Side-chain preferences of a nanobody against a NifU C-terminal domain

The target, a NIF system FeS cluster assembly NifU C-terminal domain-containing protein, is represented by this sequence: MREKVEEVINKIRPSLQMDGGDIELIDVKDGVVKVMLKGACGSCPMSTMTLKMGVERAVKEAIPEVKEVIAI

The starting nanobody has this sequence: EVQLVESGGGLVQPGGSLTLSCAASGSIEGIFSMAWYRQAPGKKRELVAEIYVGGFEKYMDSVKGRFTISRDNAKNSVYLQMNSLRAEDTAVYYCAARVLLSALKFEDHWGQGTLVTVSS

Predicted complex (target, then binder):
Amino acid sequence: MREKVEEVINKIRPSLQMDGGDIELIDVKDGVVKVMLKGACGSCPMSTMTLKMGVERAVKEAIPEVKEVIAI
Amino acid sequence: EVQLVESGGGLVQPGGSLTLSCAASGSIEGIFSMAWYRQAPGKKRELVAEIYVGGFEKYMDSVKGRFTISRDNAKNSVYLQMNSLRAEDTAVYYCAARVLLSALKFEDHWGQGTLVTVSS
């Protein structure tokens, strides 16, 4: 599971980096993915919570076995 | 911009096989998933199969075990192997790509469609 999650995170990262953000994969355990959302989204209208929800939607769509994405 | 070029459609007998191909070109780095949809006359366009970054595959129930989606990253192409074809598989098949833009926004791109006819 971790390898597939890493691939998805790597595809997501440029989308965040275009707006001054970043993402780091911290852990994958028991269907729970932990990420760290970094940086300030300079021109992005989304809050940190909205970014976390968007990341979770994308990850769960690409990997249905993922139960939850946690931002730390 | 992403361009999608489909090929491989045609006339085939029930129980036969066909392989559809879709080549992606242009700004392909943002492609999050590629999919095949189909639309029969008088019916809604429906998802047939989708393959995501990371390799996860989804199929509609009626094609599971008969159709296989696959991807060749070196050629930026996706394929649909269709086996044990039935008359109800007759439709125009469309290649689609979902592209991830800034701020986690998705944009859909479509091919022109390729006709598959399953008939005696």
């Amino acid at each position: 599971m971790r390898e597939k999650v890493e691939e998805v995170i790597n595809k997501i990262r440029p989308s965040l980096q275009m707006d001054g953000g970043d993402i780091e994969l911290i852990d994958v355990k028991d269907g729970v993915v932990k990420v760290m959302l970094k940086g300030a989204c300079g021109s992005c209208p989304m809050s940190t919570m909205t970014l976390k929800m968007g990341v979770e939607r994308a990850v769960k769509e690409a990997i249905p076995e993922v139960k939850e994405v946690i931002a730390i | 911009e992403v361009q999608l070029v489909e090929s491989g459609g045609g006339l085939v007998q029930p129980g036969g096989s066909l392989t559809l191909s879709c080549a992606a070109s242009g700004s392909i780095e943002g492609i999050f998933s590629m999919a095949w949809y189909r639309q029969a006359p008088g019916k809604k366009r429906e998802l047939v199969a989708e393959i995501y970054v990371g390799g996860f595959e989804k199929y509609m129930d009626s094609v599971k075990g008969r159709f296989t989606i696959s991807r060749d990253n070196a050629k930026n192409s996706v394929y649909l192997q269709m086996n044990s074809l039935r008359a109800e598989d007759t439709a125009v098949y469309y290649c689609a790509a979902r592209v991830l833009l800034s701020a986690l926004k998705f944009e859909d791109h479509w091919g022109q469609g390729t006709l598959v006819t399953v008939s005696s």

The site is mostly helical, with hydrophobic target residues such as V8, I12, L16, V55 and A58 bordered by the charged K11, D19 and E61. The binder's CDR1 meets target V8 and K11, CDR2 reaches across to E61, A62 and P64, and CDR3 gathers around S15. Numbering is sequential along each chain and follows no antibody scheme. All structures and outcomes here come from computer models, and none is measured. Each design is compared with the incumbent, the best design up to that point.

The first design swaps G to A at position 54 and F to Y at position 56, both in CDR2, and comes out ahead in the prediction. The binder's glycine only grazes target K4 and E7, whereas the alanine rests against K4. Either ring at 56 lies on target P64. The added packing may help, but the two swaps cannot be separated. Both are carried forward.

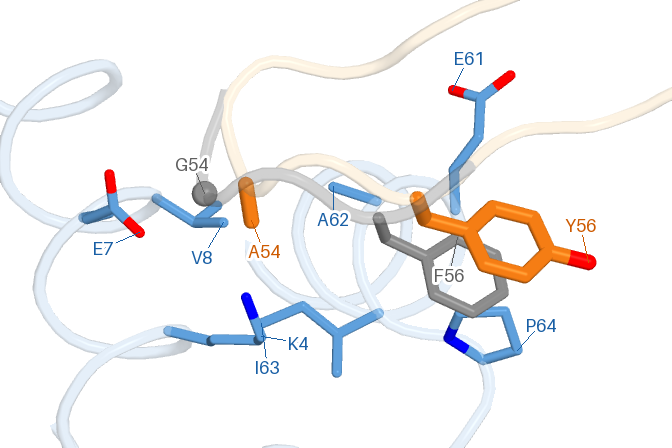
G to A at position 54 and F to Y at position 56, with old side chains in gray, new ones in orange, and target residues, including K4, E7 and P64, in blue. In every panel, a dashed line is a polar contact in that particular model; the description keeps to bonds found in a majority of the models.

Swapping F to M at position 32, in CDR1, puts the design far behind in the prediction. The phenylalanine spans target V8, A58 and A62, while the methionine variant cannot be placed reliably. A broad, rigid ring probably fills this hydrophobic patch better than a flexible chain.

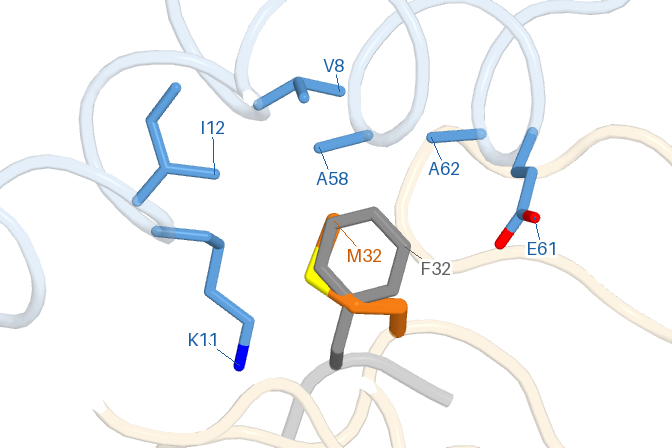
F to M at position 32, beside target V8, A58 and A62.

With S to P at position 102, in CDR3, the prediction is about level. Proline lies against target M18 as serine does, although binder F32 loses touch with target V8. The loop seems to tolerate a more constrained backbone without profiting from it, and serine stays.

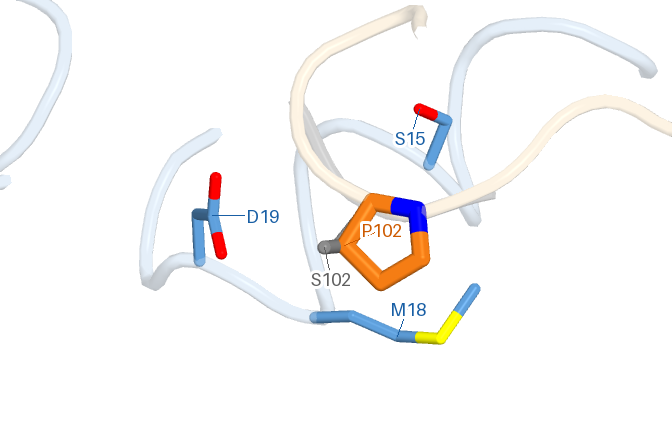
S to P at position 102, near target S15, M18 and D19.

A design combining Y to F at position 52, in CDR2, with F to Y at position 106, in CDR3, comes out far behind. In the incumbent, Y52 hydrogen-bonds to target E61 and packs against E61 and A62, while F106 only brushes target A58. One hydroxyl is removed and another added, and with no dependable model of the complex, neither change can be singled out.

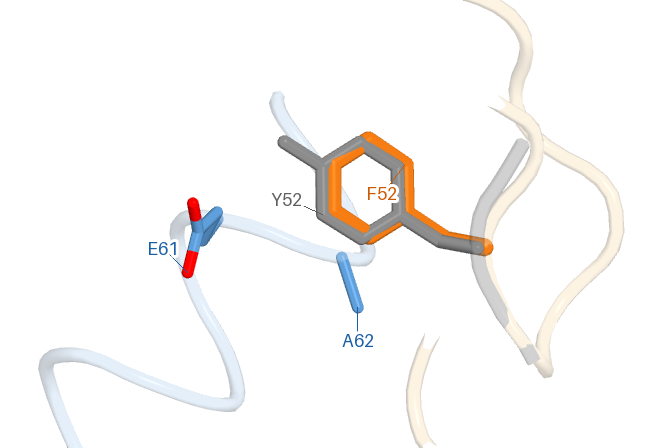
Y to F at position 52, with target E61 and A62.

Y to L at position 56 leaves the design far behind the incumbent. Leucine still touches target P64, so the contacts alone do not explain the drop. Aromatic faces stack well on proline rings, and a branched aliphatic chain may be a poor substitute.

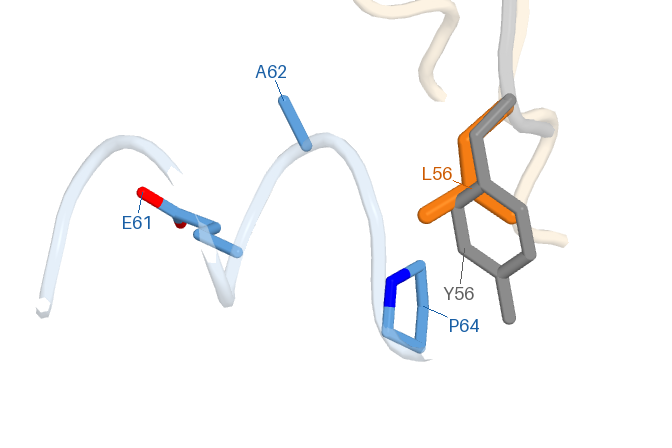
Y to L at position 56, next to target E61, A62 and P64.

Pairing Y to F at position 52 with L to G at position 104, in CDR3, also comes out far behind in the prediction. Binder L104 covers target L16, L51, G54 and V55, and its backbone hydrogen-bonds to target S15. Glycine would leave that hydrophobic surface bare and loosen the loop. This is a plausible cause, but the variant has no trustworthy pose and also lacks the hydroxyl at 52.

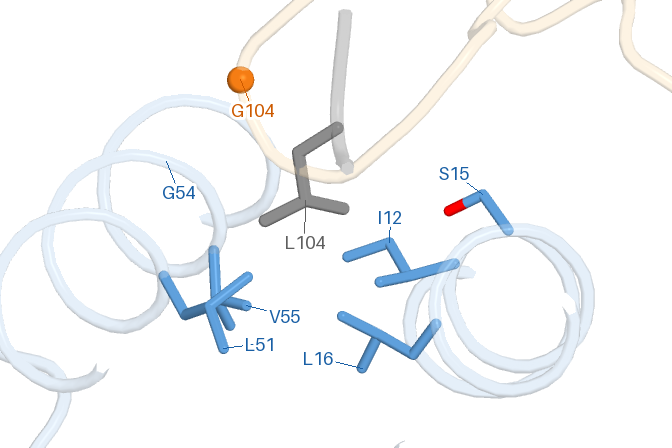
L to G at position 104, among target L16, L51, G54 and V55.

When Y to F at position 52 accompanies L to D at position 101, in CDR3, the design falls behind. F52 keeps its packing but cannot hydrogen-bond to target E61. D101 retains the backbone bond to target S15, yet its neighbours shift: binder A103 loses its bonds to S15, L100 trades packing on S15 for a backbone bond, and L104 gains a backbone bond to target R57. The new charge may unsettle the loop, though its effect is not isolated.

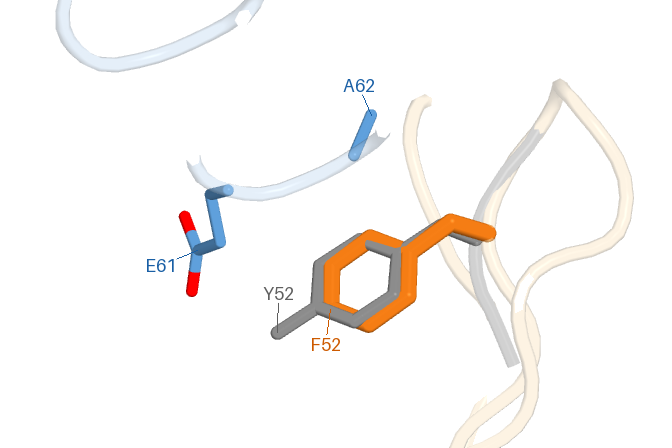
Y to F at position 52, facing target E61 and A62.

The swap of I to A at position 31, in CDR1, comes out behind. Isoleucine scarcely reaches target K11, and alanine makes no consistent contact. The backbone bond to K11 passes from binder E29 to G30, F32 leaves target V8, and binder E50 sits near the similarly charged target E61. I31 may therefore matter by holding its loop in shape.

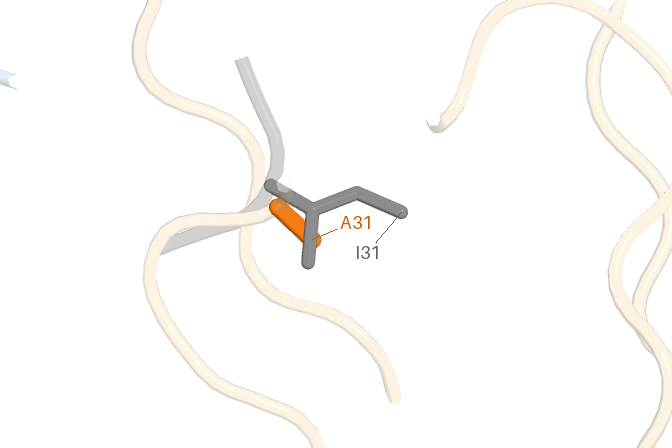
I to A at position 31, with no target residue near enough to draw.

A to L at position 54 sends the design far behind in the prediction. Alanine fits against target K4, but no convincing placement emerges with leucine. The likeliest reading is that this part of CDR2 has room only for a small residue.

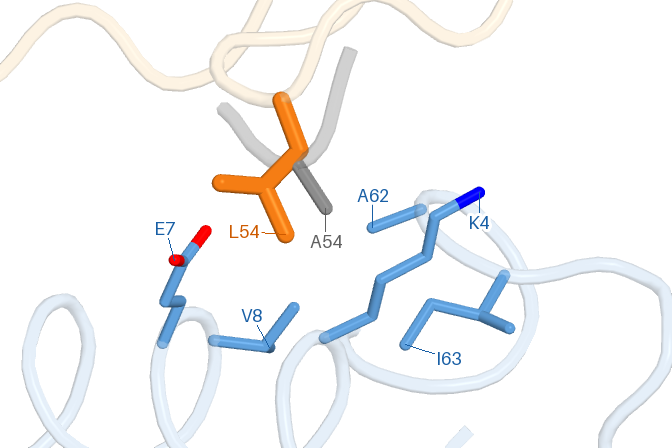
A to L at position 54, near target K4, E7 and A62.

The design with A to S at position 54 and A to G at position 103 comes out roughly even. Serine exchanges the contact with target K4 for packing on target A62 and a hydrogen bond to its backbone. In CDR3, G103 preserves the bonds to target S15 and D19, which need only the binder's main chain. The incumbent is retained.

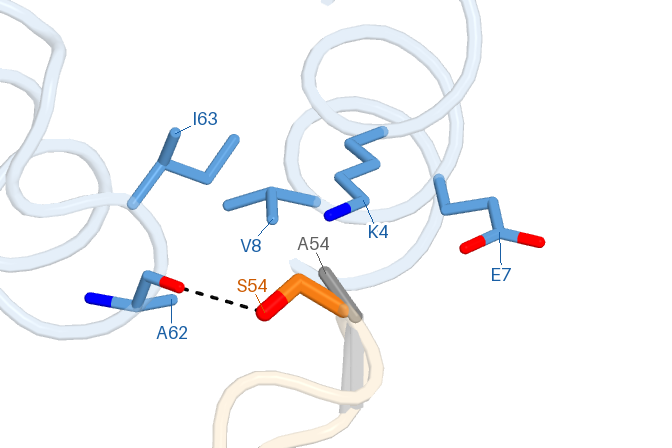
A to S at position 54, with target K4, E7 and A62.

Swapping S to R at position 102 brings the design out ahead in the prediction. Arginine keeps the contact with target M18 and adds a salt bridge to D19, while binder A103 gives up its backbone bond to D19. Farther away, binder Y56 gains packing on target A62 and I63 and a hydrogen bond to E65. Arginine plausibly suits this spot because its long stem can lie along the methionine while its charged tip meets the aspartate. This design becomes the incumbent.

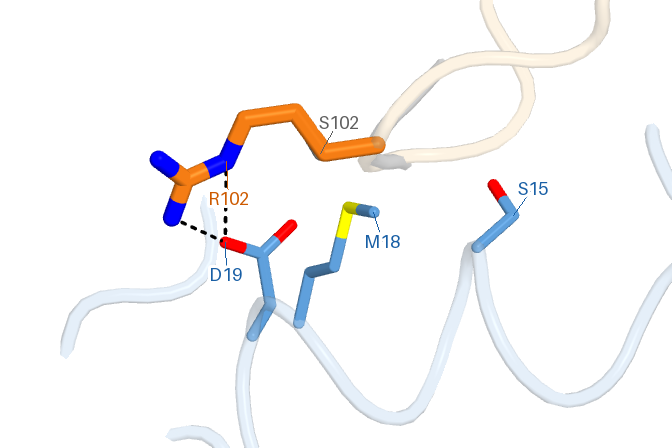
S to R at position 102, beside target S15, M18 and D19.

Together, R to D at position 98 and A to G at position 103, both in CDR3, come out far behind. The salt bridge from R98 to target E61 gives way to two neighbouring negative charges. Binder Y52 loses its bond to E61, and binder V53 and A54 lose their packing on target V8 and K4, respectively. Because G103 keeps the bonds to target S15 and regains one to D19, charge repulsion is the likelier cause.

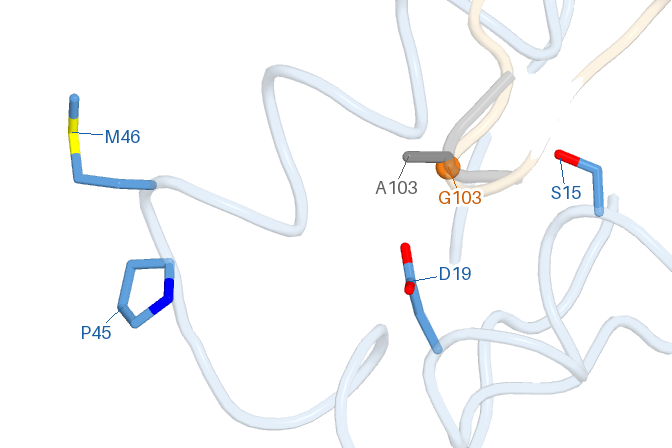
A to G at position 103, near target S15, D19, P45 and M46.

G to I at position 30, in CDR1, with L to V at position 104 finishes far behind in the prediction. Glycine skims target K11, whereas isoleucine finds no lasting contact. Valine still meets target L16, G54 and V55. Binder Y52 loses its bond to target E61, although contacts with target K11 and D19 are added elsewhere. The contacts give no clear explanation: valine may fill its patch less fully, or isoleucine may strain CDR1.

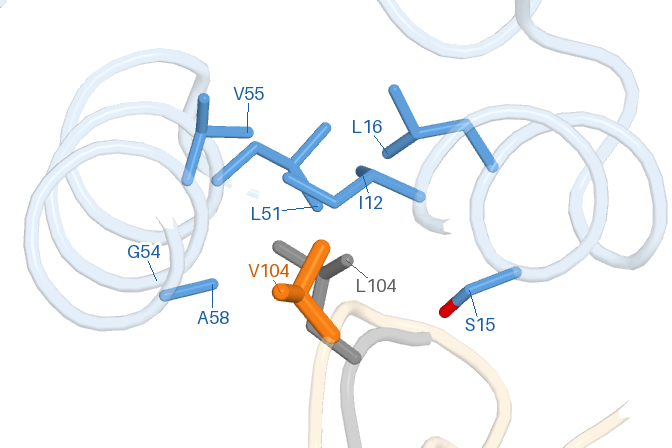
L to V at position 104, among target L16, L51, G54 and V55.

R to H at position 102 comes out about level with the incumbent. Histidine packs against target M18 and D19 and replaces the salt bridge with a hydrogen bond. Binder A103 regains its bond to D19, while F32 and Y56 shed some packing. A polar partner for D19 may thus suffice without a full charge. Arginine is kept.

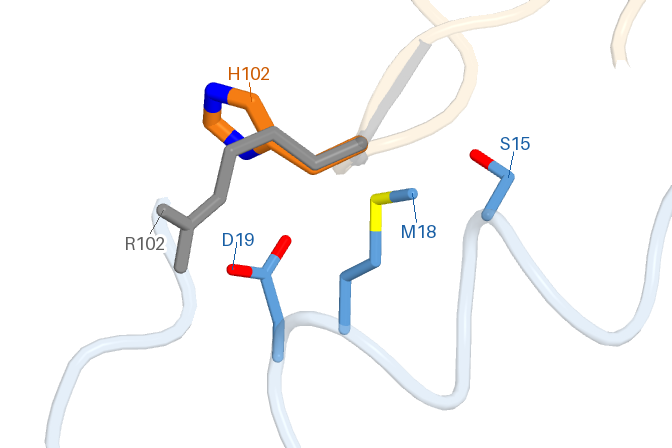
R to H at position 102, with target S15, M18 and D19.

A design carrying A to G at position 54 and L to I at position 100, in CDR3, comes out ahead in the prediction. The restored glycine only grazes target K4 and E7, and isoleucine touches target I12 and S15 as leucine does. Binder V53 gains packing on target E7, while Y56 loses its contacts with target I63 and E65. Isoleucine may fit more snugly, or glycine may let CDR2 settle, but the contacts do not decide between them. Both swaps pass into the incumbent.

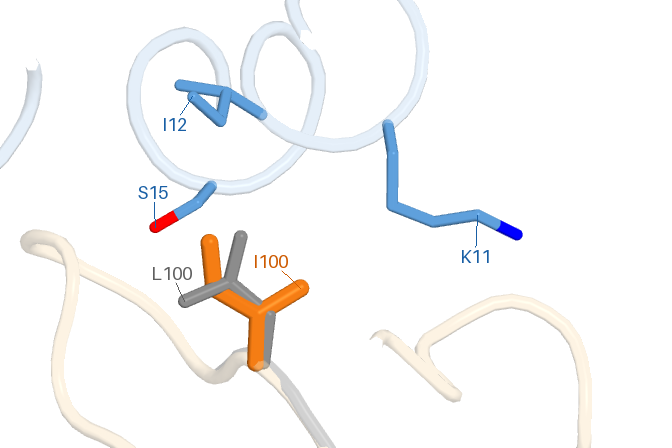
L to I at position 100, beside target K11, I12 and S15.

With Y to I at position 52 and R to I at position 102, the design lands far behind. Its placement on the target is uncertain, but isoleucine can supply neither the aromatic face over target E61 and A62 nor a polar partner for target D19. Either loss could contribute.

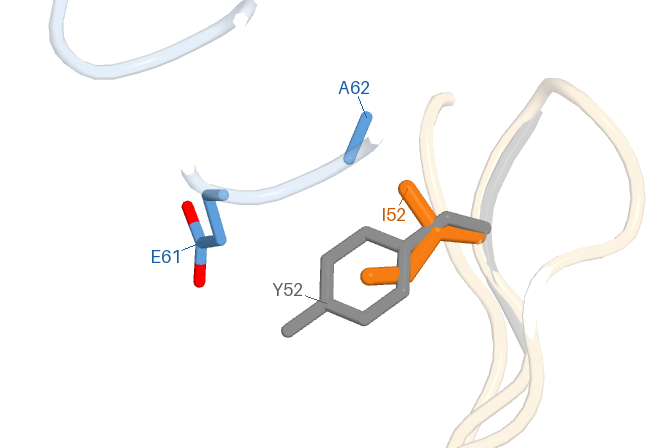
Y to I at position 52, laid onto the earlier design's pose beside target E61 and A62.

On its own, Y to F at position 52 comes out essentially even in the prediction. The ring stays on target E61 and A62, though the hydrogen bond disappears and binder F32 slips off target V8. The hydroxyl seems dispensable, which points to the partner swaps at 106, 104 and 101 in the earlier F52 designs, although the background has since changed. Tyrosine remains.

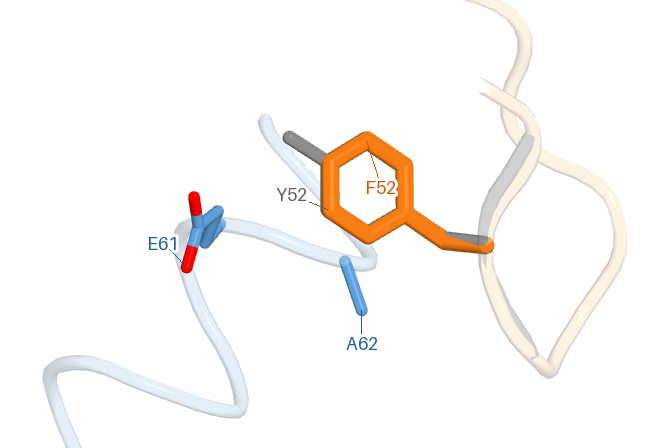
Y to F at position 52, next to target E61 and A62.

Combining G to D at position 30 with V to Y at position 53, in CDR2, puts the design far behind. Aspartate, like glycine, hardly meets target K11. Tyrosine keeps valine's contacts with target E7 and K11 but loses V8. Binder R98 now lies near the similarly charged target R57, Y52 loses its bond to target E61, and L104 trades target L51 for I12. A bulky ring may displace the binder, although a cost from replacing G30 is also possible.

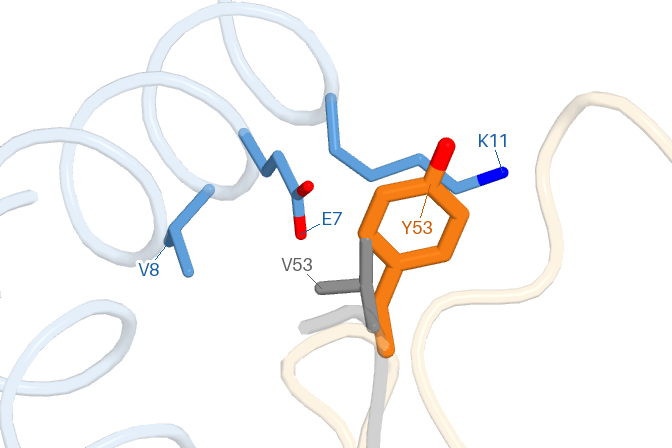
V to Y at position 53, near target E7, V8 and K11.

The best design overall differs from the start by F to Y at position 56, L to I at position 100 and S to R at position 102, with position 54 back at glycine. It comes out far ahead of the start in the prediction, and its interface is modelled with moderate confidence.

Its sequence is: EVQLVESGGGLVQPGGSLTLSCAASGSIEGIFSMAWYRQAPGKKRELVAEIYVGGYEKYMDSVKGRFTISRDNAKNSVYLQMNSLRAEDTAVYYCAARVILRALKFEDHWGQGTLVTVSS

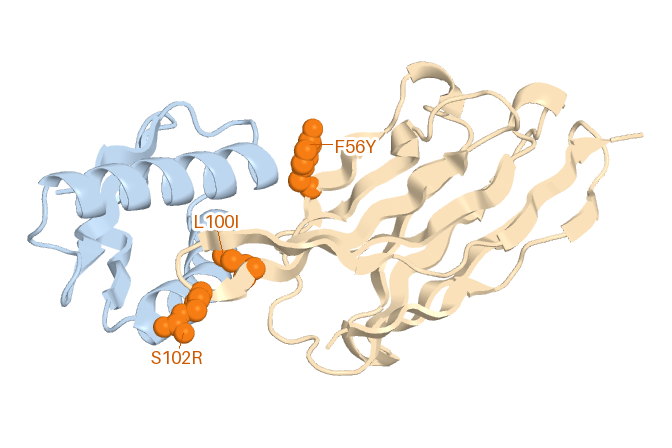
The whole final complex, with the target in pale blue, the binder in pale orange and side chains that differ from the start as orange spheres.

The predictions favor a binder that covers the target's hydrophobic helical surface and complements the acids at its edge. Aromatic rings suit binder position 32 over target V8, A58 and A62, position 52 over E61 and A62, and position 56 on P64. Aliphatic side chains complete the cover: valine at 53 on target V8, isoleucine at 100 on I12, and leucine at 104 on L16, L51 and V55. Arginine at 98 pairs with target E61, and arginine or histidine at 102 engages target M18 and D19. The backbone of binder residues 101, 103 and 104 holds target S15, and that of E29 holds target K11.

Single swaps argue against methionine at 32, leucine at 56, a large residue at 54, and trimming I31, despite its slight contact. Paired swaps suggest, less firmly, avoiding acids at 98 and 101, bulk at 53, a shorter side chain at 104, tyrosine at 106 and replacements for G30. The models favor keeping these positions small, aromatic, hydrophobic or charged as they are in the best design, probably because loop shape matters alongside direct contact.